Biochemist: Let's start with the two partners. The target is the DUF2087 domain-containing protein from Schistocephalus solidus, and the binder is an antibody Fv. Residues are numbered sequentially along each chain.

Target sequence: MPWVARAALKSRRQHAGKSVVDFQRHLRVLAWQAYPNESLTELEVRILEKFVDGISRPEIRRQFLRDFPSSRKVALDIARREEAIYTACPLVQVSFPSSFGCH

Starting antibody, heavy and light variable chains: VH: QVQLQETGGGLVQPGGSMKISCVTSGFTSSNYDYSWVRQSPGKGLEWVAEILDENDGGTTYYAPSVKGRFTVSRDDSQNMVYLQMNNLRAEDTGIYYCAQSSGYPTYFDYWGQGTTVTVSS VL: DIVLTQTPLTLPVSPGQRATISCRASQSLNLGNGGTLNWYQQKPGQPPKLLVHAASKLASGVPARFSGSGSGTDFTLTIHPVEPEDFATYYCQQFYASPYTFGGGTKLEIK

Predicted structure:
Amino acid sequence: MPWVARAALKSRRQHAGKSVVDFQRHLRVLAWQAYPNESLTELEVRILEKFVDGISRPEIRRQFLRDFPSSRKVALDIARREEAIYTACPLVQVSFPSSFGCH
Amino acid sequence: QVQLQETGGGLVQPGGSMKISCVTSGFTSSNYDYSWVRQSPGKGLEWVAEILDENDGGTTYYAPSVKGRFTVSRDDSQNMVYLQMNNLRAEDTGIYYCAQSSGYPTYFDYWGQGTTVTVSS
Amino acid sequence: DIVLTQTPLTLPVSPGQRATISCRASQSLNLGNGGTLNWYQQKPGQPPKLLVHAASKLASGVPARFSGSGSGTDFTLTIHPVEPEDFATYYCQQFYASPYTFGGGTKLEIK
Repeated sequence: MPWVARAALKSRRQHAGKSVVDFQRHLRVLAWQAYPNESLTELEVRILEKFVDGISRPEIRRQFLRDFPSSRKVALDIARREEAIYTACPLVQVSFPSSFGCH
Repeated sequence: QVQLQETGGGLVQPGGSMKISCVTSGFTSSNYDYSWVRQSPGKGLEWVAEILDENDGGTTYYAPSVKGRFTVSRDDSQNMVYLQMNNLRAEDTGIYYCAQSSGYPTYFDYWGQGTTVTVSS
Repeated sequence: DIVLTQTPLTLPVSPGQRATISCRASQSLNLGNGGTLNWYQQKPGQPPKLLVHAASKLASGVPARFSGSGSGTDFTLTIHPVEPEDFATYYCQQFYASPYTFGGGTKLEIK
């Protein structure tokens, strides 16, 4: 069944309302199903690439395009911080510039 | 042979603090995720907190019922996982299990025997 | 939070018979080629023990008389034949979304 999981992994994106935590955990499950014979190091590379590609918030994606994260740890930490900012301050969600706009 | 052992439980008053510990043995703990799961007669089994392995950033997650009050941490050099519990409430009473996930993805295939935390005036 | 509803709460059976325990999720647990649901057994005074992961995969050392099945929102743990050591409480647990949640348990009792 790896081919079913590979197709699912290829198309996986963070859906609206889904936390970045749940998104990355789903990528872990899908990568493990898709590539059962790969090492954890190989899986981490695939998961990082899909996480960056599939992240839903454009401001986070722009940050990744500017500075591609060195690891899933770094990517997830950045995404969690930005997610917390937007959840705490809805008015910033449509504002152009900044991850620190609301007090 | 993987073994997990919780320590540090006991009686504490509402609003108090307590730190419980989990000693891991039989593996290099840095490659595993750990969770705290509690059990009480009124609420059954409840996942409380998780700390991922170092390859996943040592990232922490919390159930809504404990977020902001509890902090999970790990010290892989000493094979320890910790749960700092602050501002304790009566509903936090229960048996606290340390659980390890060795599967990818998450399922809890190793559990400690638990330590009892009682929050009562 | 994803709610898991187990039925029945108590299941009286005799040794040698088939026991069937149901777990229904408040939303689909499907992901890729499997369901994101685990089953645990717990005996009094002991921690839970993993029986089944990913809906249908037996954990190491679990006898073949245990089986898990189901997908979407409906999952089943089957024990056939029931042995005397199987009288315990059984829990389902989802790992689809945080917070991970458990079912309320099904107590398998001697009839």

How does the starting design sit?

Structural biologist: It lies across target helices rich in arginine and lysine. Heavy E50 forms a salt bridge with target R25, and heavy D33 and D56 do so with R28. Heavy Y104 packs among target R28, W32, L40, L43 and I47. On the light chain, L31 packs on H26, V29 and L30, N33 reaches M1, V4 and Q33, and Y96 packs on H26. The structures and the binding outcomes alike are computed, not measured, so whether any design really binds is unknown.

Biochemist: The first design combines heavy G57H, heavy Y104I and light Y96A. What happens?

Structural biologist: A predicted loss, so the starting design stays the current lead. Heavy G57 only brushes target K73, but heavy Y104 fills the W32, L40, L43 and I47 pocket, and light Y96 covers H26. The mutated complex has no reliable modelled placement, so its new contacts can't be read. Losing two aromatic rings may contribute, but the three mutations can't be separated.

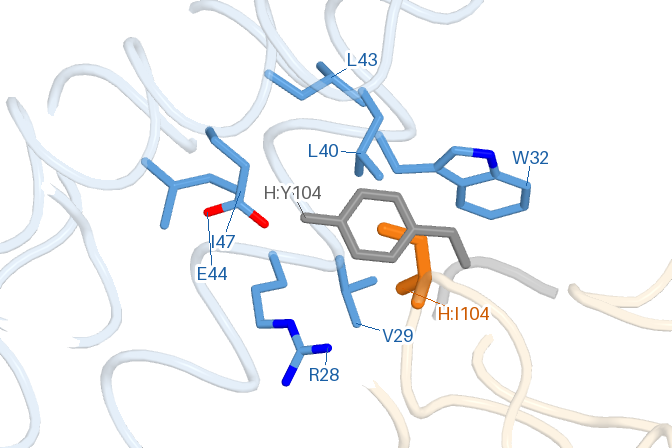
Close-up of heavy Y104I near target R28, W32, L40, L43, E44 and I47, with the old side chain gray, the new one orange and the target's residues blue. These views use one predicted model apiece and draw its polar contacts as dashes; only those that persist from model to model count as bonds in the text.

Biochemist: Take light Y96 alone, then, as Y96H.

Structural biologist: This mutation by itself is predicted to weaken binding, and the lead is unchanged. Y96 packs on target H26 and bonds to it through its own backbone. The histidine's position is not modelled with confidence. Histidine is smaller than tyrosine, so it may cover H26 less well, which would also fit alanine in the previous design.

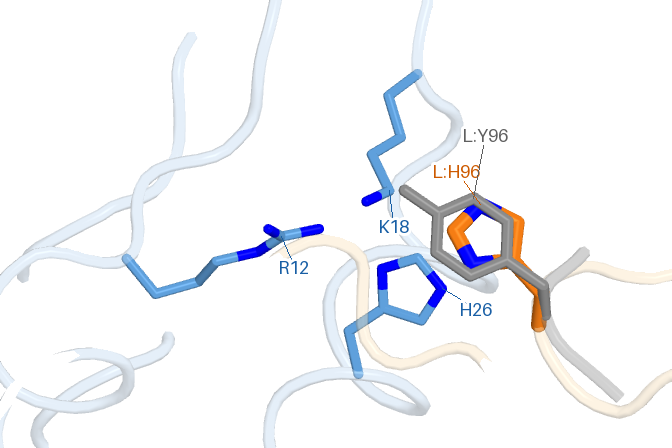
Light Y96H laid onto the earlier design's pose, beside target R12, K18 and H26.

Biochemist: What about heavy G57L alone?

Structural biologist: Predicted binding is essentially unchanged, so the lead stays. The leucine does gain contacts, packing on target K73, L76, D77 and R80 where glycine offered almost nothing. Nearby, though, heavy T59 trades packing on R80 for packing on V21 and a hydrogen bond to R80, while heavy T60 loses its backbone bond to R80. These shifts may offset the leucine's added packing.

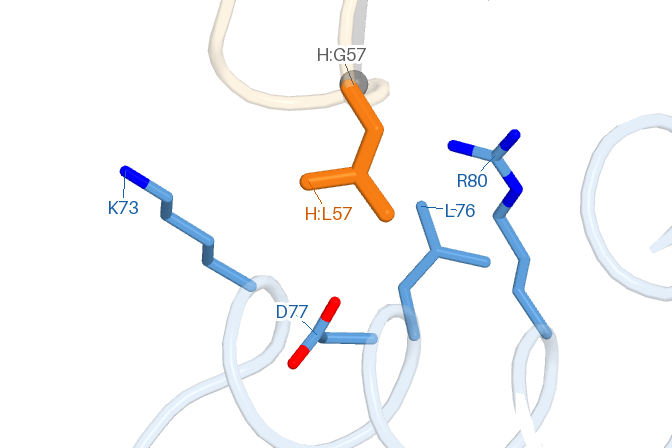
Heavy G57L near target K73, L76, D77 and R80, with the old binder laid onto the new pose.

Biochemist: And light G32P, in the first light-chain loop?

Structural biologist: A predicted loss; the lead is kept. G32 makes only slight contact with target V4, A8, L30 and Q33, but it sits between L31 and N33, which both do real work. The proline variant has no dependable pose. Proline is stiffer than glycine, so it may disturb how the loop presents those neighbours.

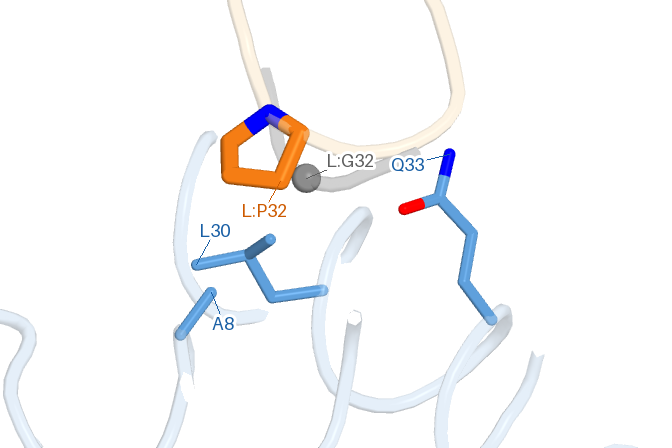
Close-up of light G32P beside target A8, L30 and Q33.

Biochemist: Next come three together: heavy P105F, light L31V and light Y100H.

Structural biologist: Together they are predicted to weaken binding, and the lead remains. In the lead, heavy P105 packs on target V29 and W32, light L31 on H26, V29 and L30, and light Y100 on R25, with a hydrogen bond as well. None of the replacements is confidently placed. Valine and histidine are smaller than the residues they replace, which may cost packing, but no single mutation can be blamed.

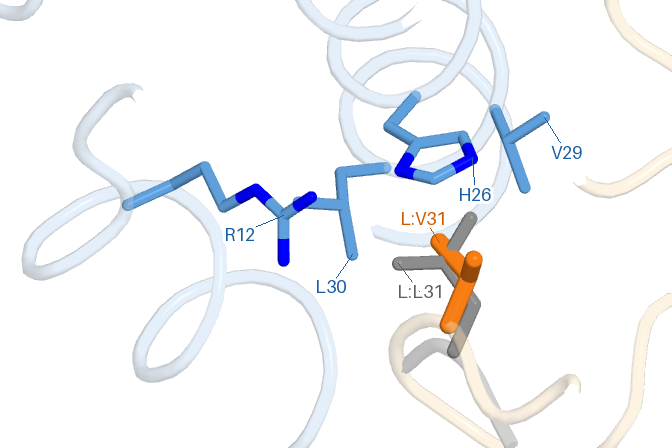
Close-up of light L31V near target R12, H26, V29 and L30.

Biochemist: Now light N33D, a small change from a neutral side chain to an acidic one.

Structural biologist: That brings a predicted gain, and D33 is carried forward in the new lead. The listed contacts are the same before and after: the side chain bonds to the backbone of target M1, the residue packs on M1, V4 and Q33, and it hydrogen-bonds to Q33. Contacts alone therefore don't explain the gain. One possibility is that a negative charge suits the start of the modelled target chain, which is normally positive.

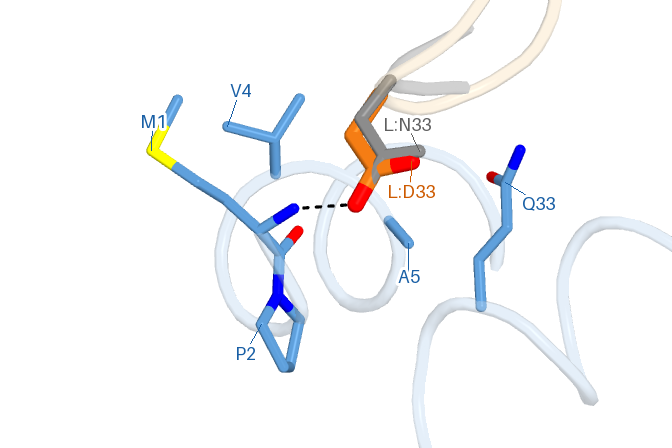
Close-up of light N33D with target M1, P2, V4, A5 and Q33.

Biochemist: With light D33 in place, how do heavy N55D, heavy G57L and light S98N do together?

Structural biologist: The trio gives a predicted loss, so the lead doesn't move. Heavy N55 and G57 only graze target K73, while light S98 hydrogen-bonds to R25. The new side chains have no trustworthy placement, so the contacts don't show which mutation is responsible.

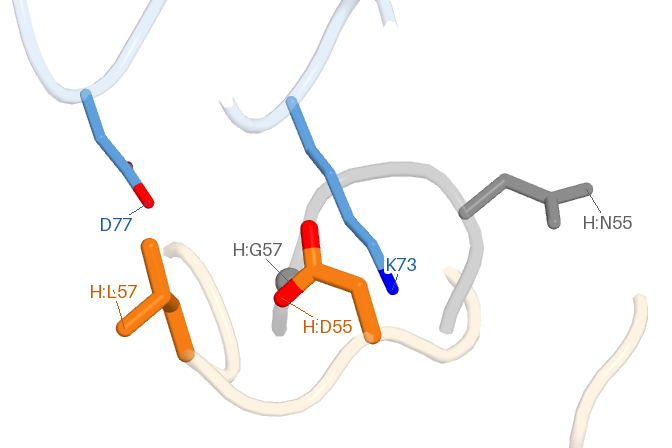
Heavy G57L and N55D laid onto the earlier design's pose, near target K73 and D77.

Biochemist: Keep heavy N55D and G57L, leave light S98 alone, and add light A97D instead.

Structural biologist: Here the predicted gain is large, and all three mutations enter the lead. Light D97 forms a salt bridge with target K18 and a hydrogen bond to H26, where alanine barely met D22. Heavy L57 packs on K73, L76, D77 and R80, and heavy D55 lies near R72 and K73. Heavy E54 also gains a salt bridge with K73, although heavy D33 loses its own with R28. Added negative charge facing a basic surface is a likely contributor, but the credit belongs to the set.

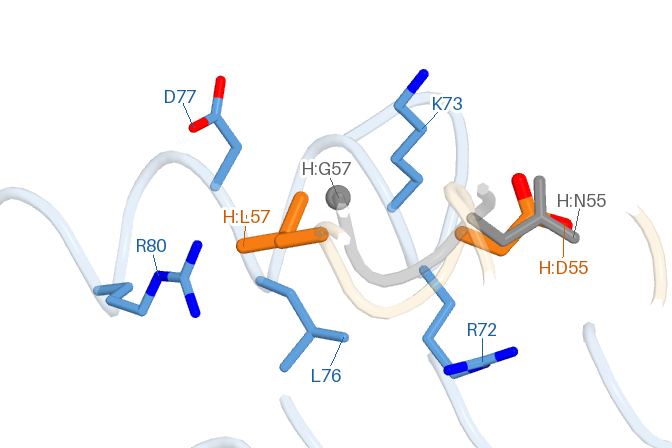
Heavy G57L and N55D near target R72, K73, L76, D77 and R80, with the old binder laid onto the new pose.

Biochemist: Heavy E54 now matters more. What does E54R do?

Structural biologist: It causes a large predicted loss, and the lead stands. E54's salt bridge with target K73 disappears, and the arginine finds no lasting partner. Two positive charges repel, which probably explains much of it. Heavy D33 regains its salt bridge with R28, but that doesn't rescue the design.

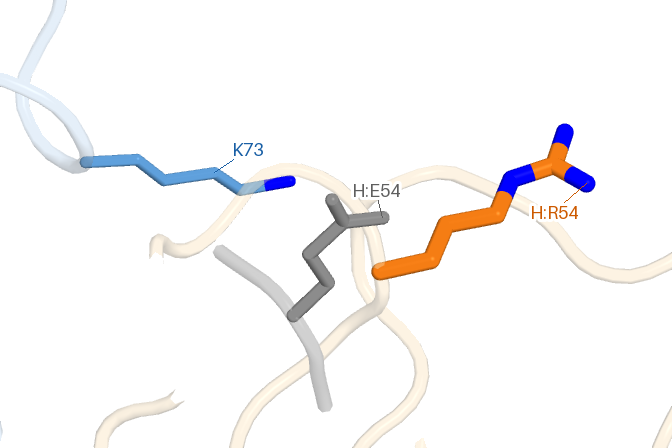
Close-up of heavy E54R facing target K73.

Biochemist: Heavy T59Q keeps the side chain polar but makes it longer. Is that tolerated?

Structural biologist: No, it is predicted to weaken binding greatly, so T59 stays. Threonine packs on target V21 and hydrogen-bonds to R80; glutamine packs on L76 instead. Heavy E54 also loses its salt bridge with K73, and heavy L52 its packing on R25. The longer side chain may be too bulky for this spot.

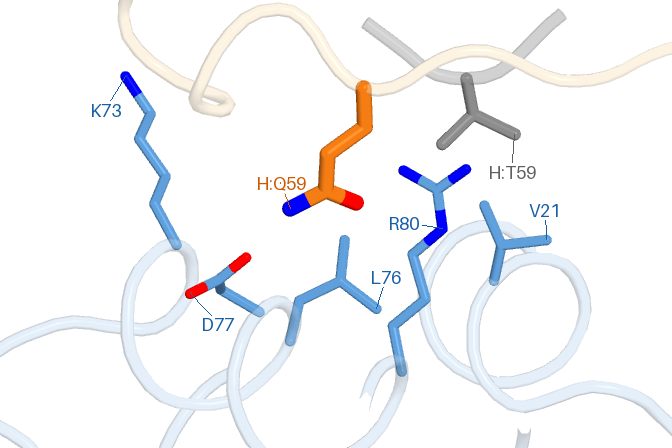
Close-up of heavy T59Q among target V21, K73, L76, D77 and R80.

Biochemist: Another trio: heavy D55Q, heavy P105Y and light G32T.

Structural biologist: A large predicted loss again, with no change of lead. Heavy Q55 stays near target R72 and K73 but lacks the acid's charge. Heavy Y105 has no stable contact, where proline packed on W32. Light T32 touches only L30 and Q33, and neighbouring L31 loses its backbone bond to Q33. Any of these could matter, and the design can't divide the blame.

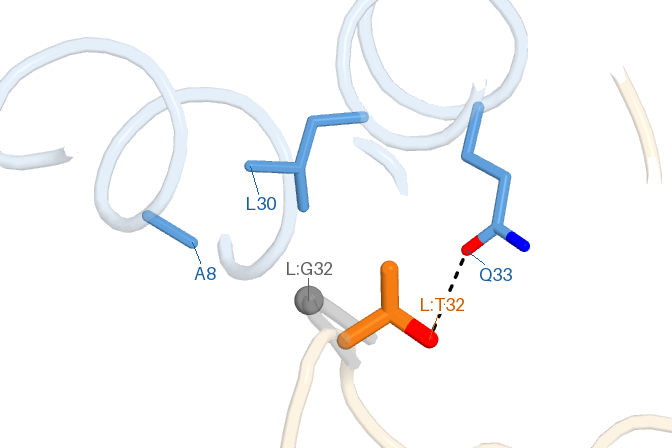
Close-up of light G32T beside target A8, L30 and Q33.

Biochemist: Heavy D56S removes an acid that has salt bridges with target R28 and R72. Does that hurt?

Structural biologist: On the contrary, it is predicted to strengthen binding, and S56 joins the lead. Serine gives up both salt bridges but hydrogen-bonds to target Q24 and R72, and heavy Y104 gains packing on W32. In the starting design D56 also sat close to the acidic E44, so removing that like charge may help, though the contacts don't settle it.

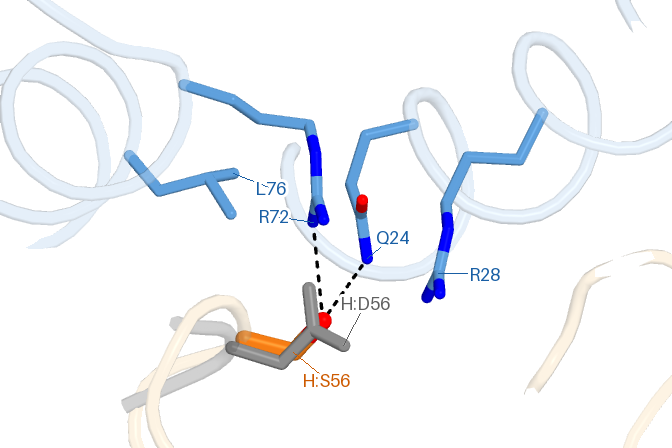
Close-up of heavy D56S near target Q24, R28, R72 and L76.

Biochemist: On that lead, try light L31D, S98N and Y100W together.

Structural biologist: The prediction is a large loss, and the lead holds. L31 packs on target H26, V29 and L30, while S98 and Y100 both hydrogen-bond to R25. With no settled pose for the variant, this design alone can't say which change does the damage.

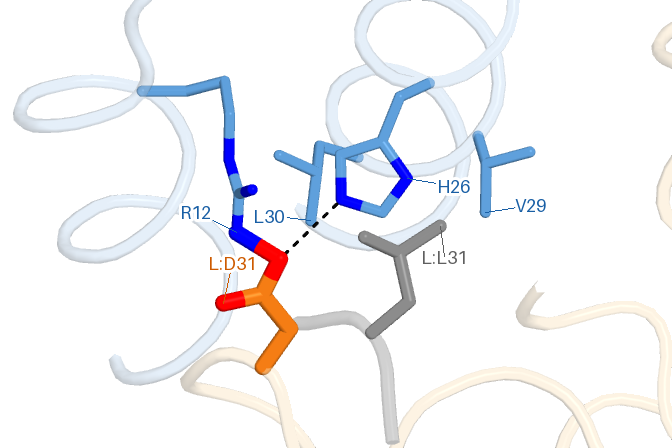
Close-up of light L31D, from the triple mutant, near target R12, H26, V29 and L30.

Biochemist: Then isolate light L31D.

Structural biologist: Alone, it still produces a large predicted loss, so L31 is kept. The aspartate gains a salt bridge with target R12 and a hydrogen bond to H26, but gives up the packing on V29 and L30. Light Y96 also stops packing on H26. A charged group is a poor match for a greasy patch, and the new salt bridge evidently doesn't compensate in the model.

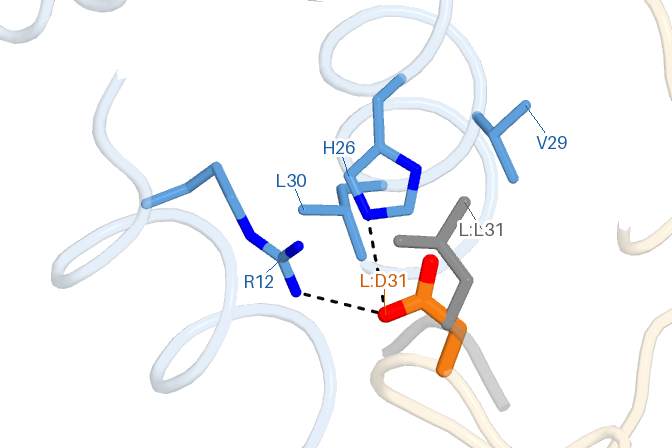
Close-up of light L31D, as a single mutation, near target R12, H26, V29 and L30.

Biochemist: And light S98N by itself?

Structural biologist: Predicted binding holds level, which leaves the lead as it is. Asparagine only skims target R25, losing serine's hydrogen bond, and light D97 drops its bond to H26. Perhaps the other binder residues holding R25 make that bond dispensable.

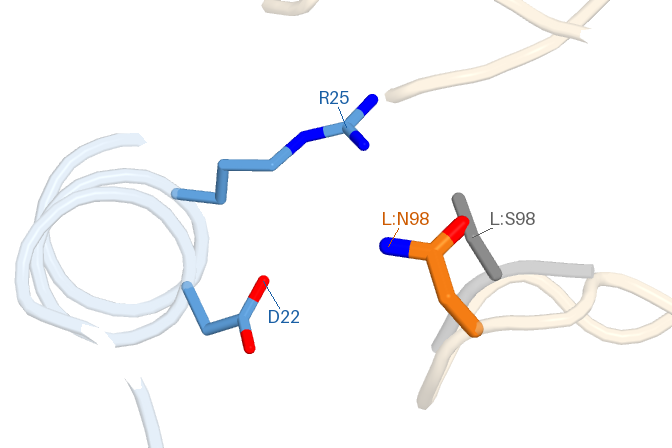
Close-up of light S98N near target D22 and R25.

Biochemist: Finally, light D33K reverses the charge at D33.

Structural biologist: It is predicted to weaken binding greatly, and D33 stays. Lysine still packs on target V4 and keeps the backbone bond to Q33, but loses every listed contact with M1 and the packing on A5 and Q33. A positive charge may be unwelcome near the start of the modelled chain, consistent with the gain from N33D.

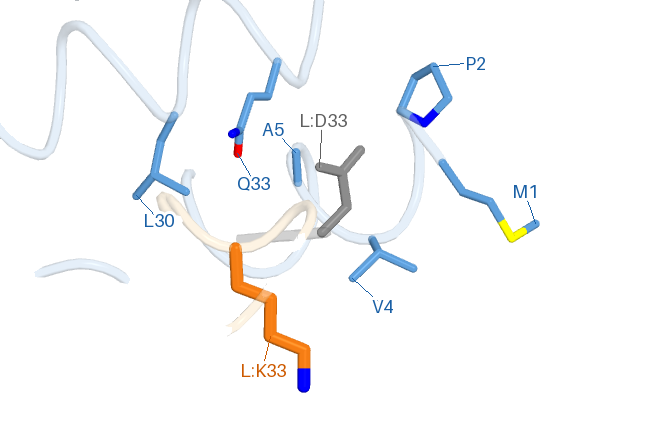
Close-up of light D33K with target M1, P2, V4, A5, L30 and Q33.

Biochemist: So which design finishes best?

Structural biologist: The one carrying heavy N55D, D56S and G57L with light N33D and A97D. Its predicted gain over the starting design is large, and its modelled interface is confident.

Final antibody, heavy and light variable chains: VH: QVQLQETGGGLVQPGGSMKISCVTSGFTSSNYDYSWVRQSPGKGLEWVAEILDEDSLGTTYYAPSVKGRFTVSRDDSQNMVYLQMNNLRAEDTGIYYCAQSSGYPTYFDYWGQGTTVTVSS VL: DIVLTQTPLTLPVSPGQRATISCRASQSLNLGDGGTLNWYQQKPGQPPKLLVHAASKLASGVPARFSGSGSGTDFTLTIHPVEPEDFATYYCQQFYDSPYTFGGGTKLEIK

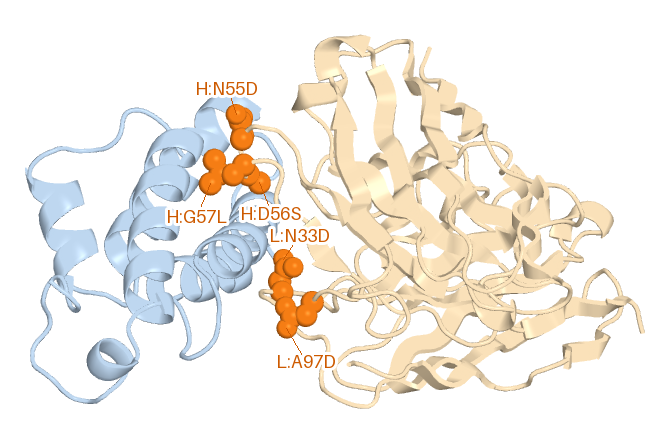
The whole final complex, with the target pale blue, the binder pale orange and the side chains that differ from the start shown as orange spheres.

Biochemist: What does this target want from a binder?

Structural biologist: The predictions favor acids placed against its basic residues. Heavy E50, D53 and E54 meet target R25, R28 and K73, and light D97 meets K18. Reversing the charge at heavy E54 or light D33 is costly. More acid isn't always better, though: serine is favored over aspartate at heavy 56, and aspartate fails at light L31, which needs a greasy side chain for V29 and L30.

Keep an aromatic tyrosine at light Y96. Heavy Y104 probably deserves the same care in its pocket around W32, although it was changed only alongside others. Keep the compact threonine at heavy T59, and avoid proline at light G32. Heavy L57 adds packing but no predicted gain alone; its value, like that of heavy D55 and light D97, is shown only in combination. Heavy P105 and light Y100 make useful-looking contacts, but their changes were never isolated. Light S98 is more forgiving, since asparagine alone leaves the prediction unchanged.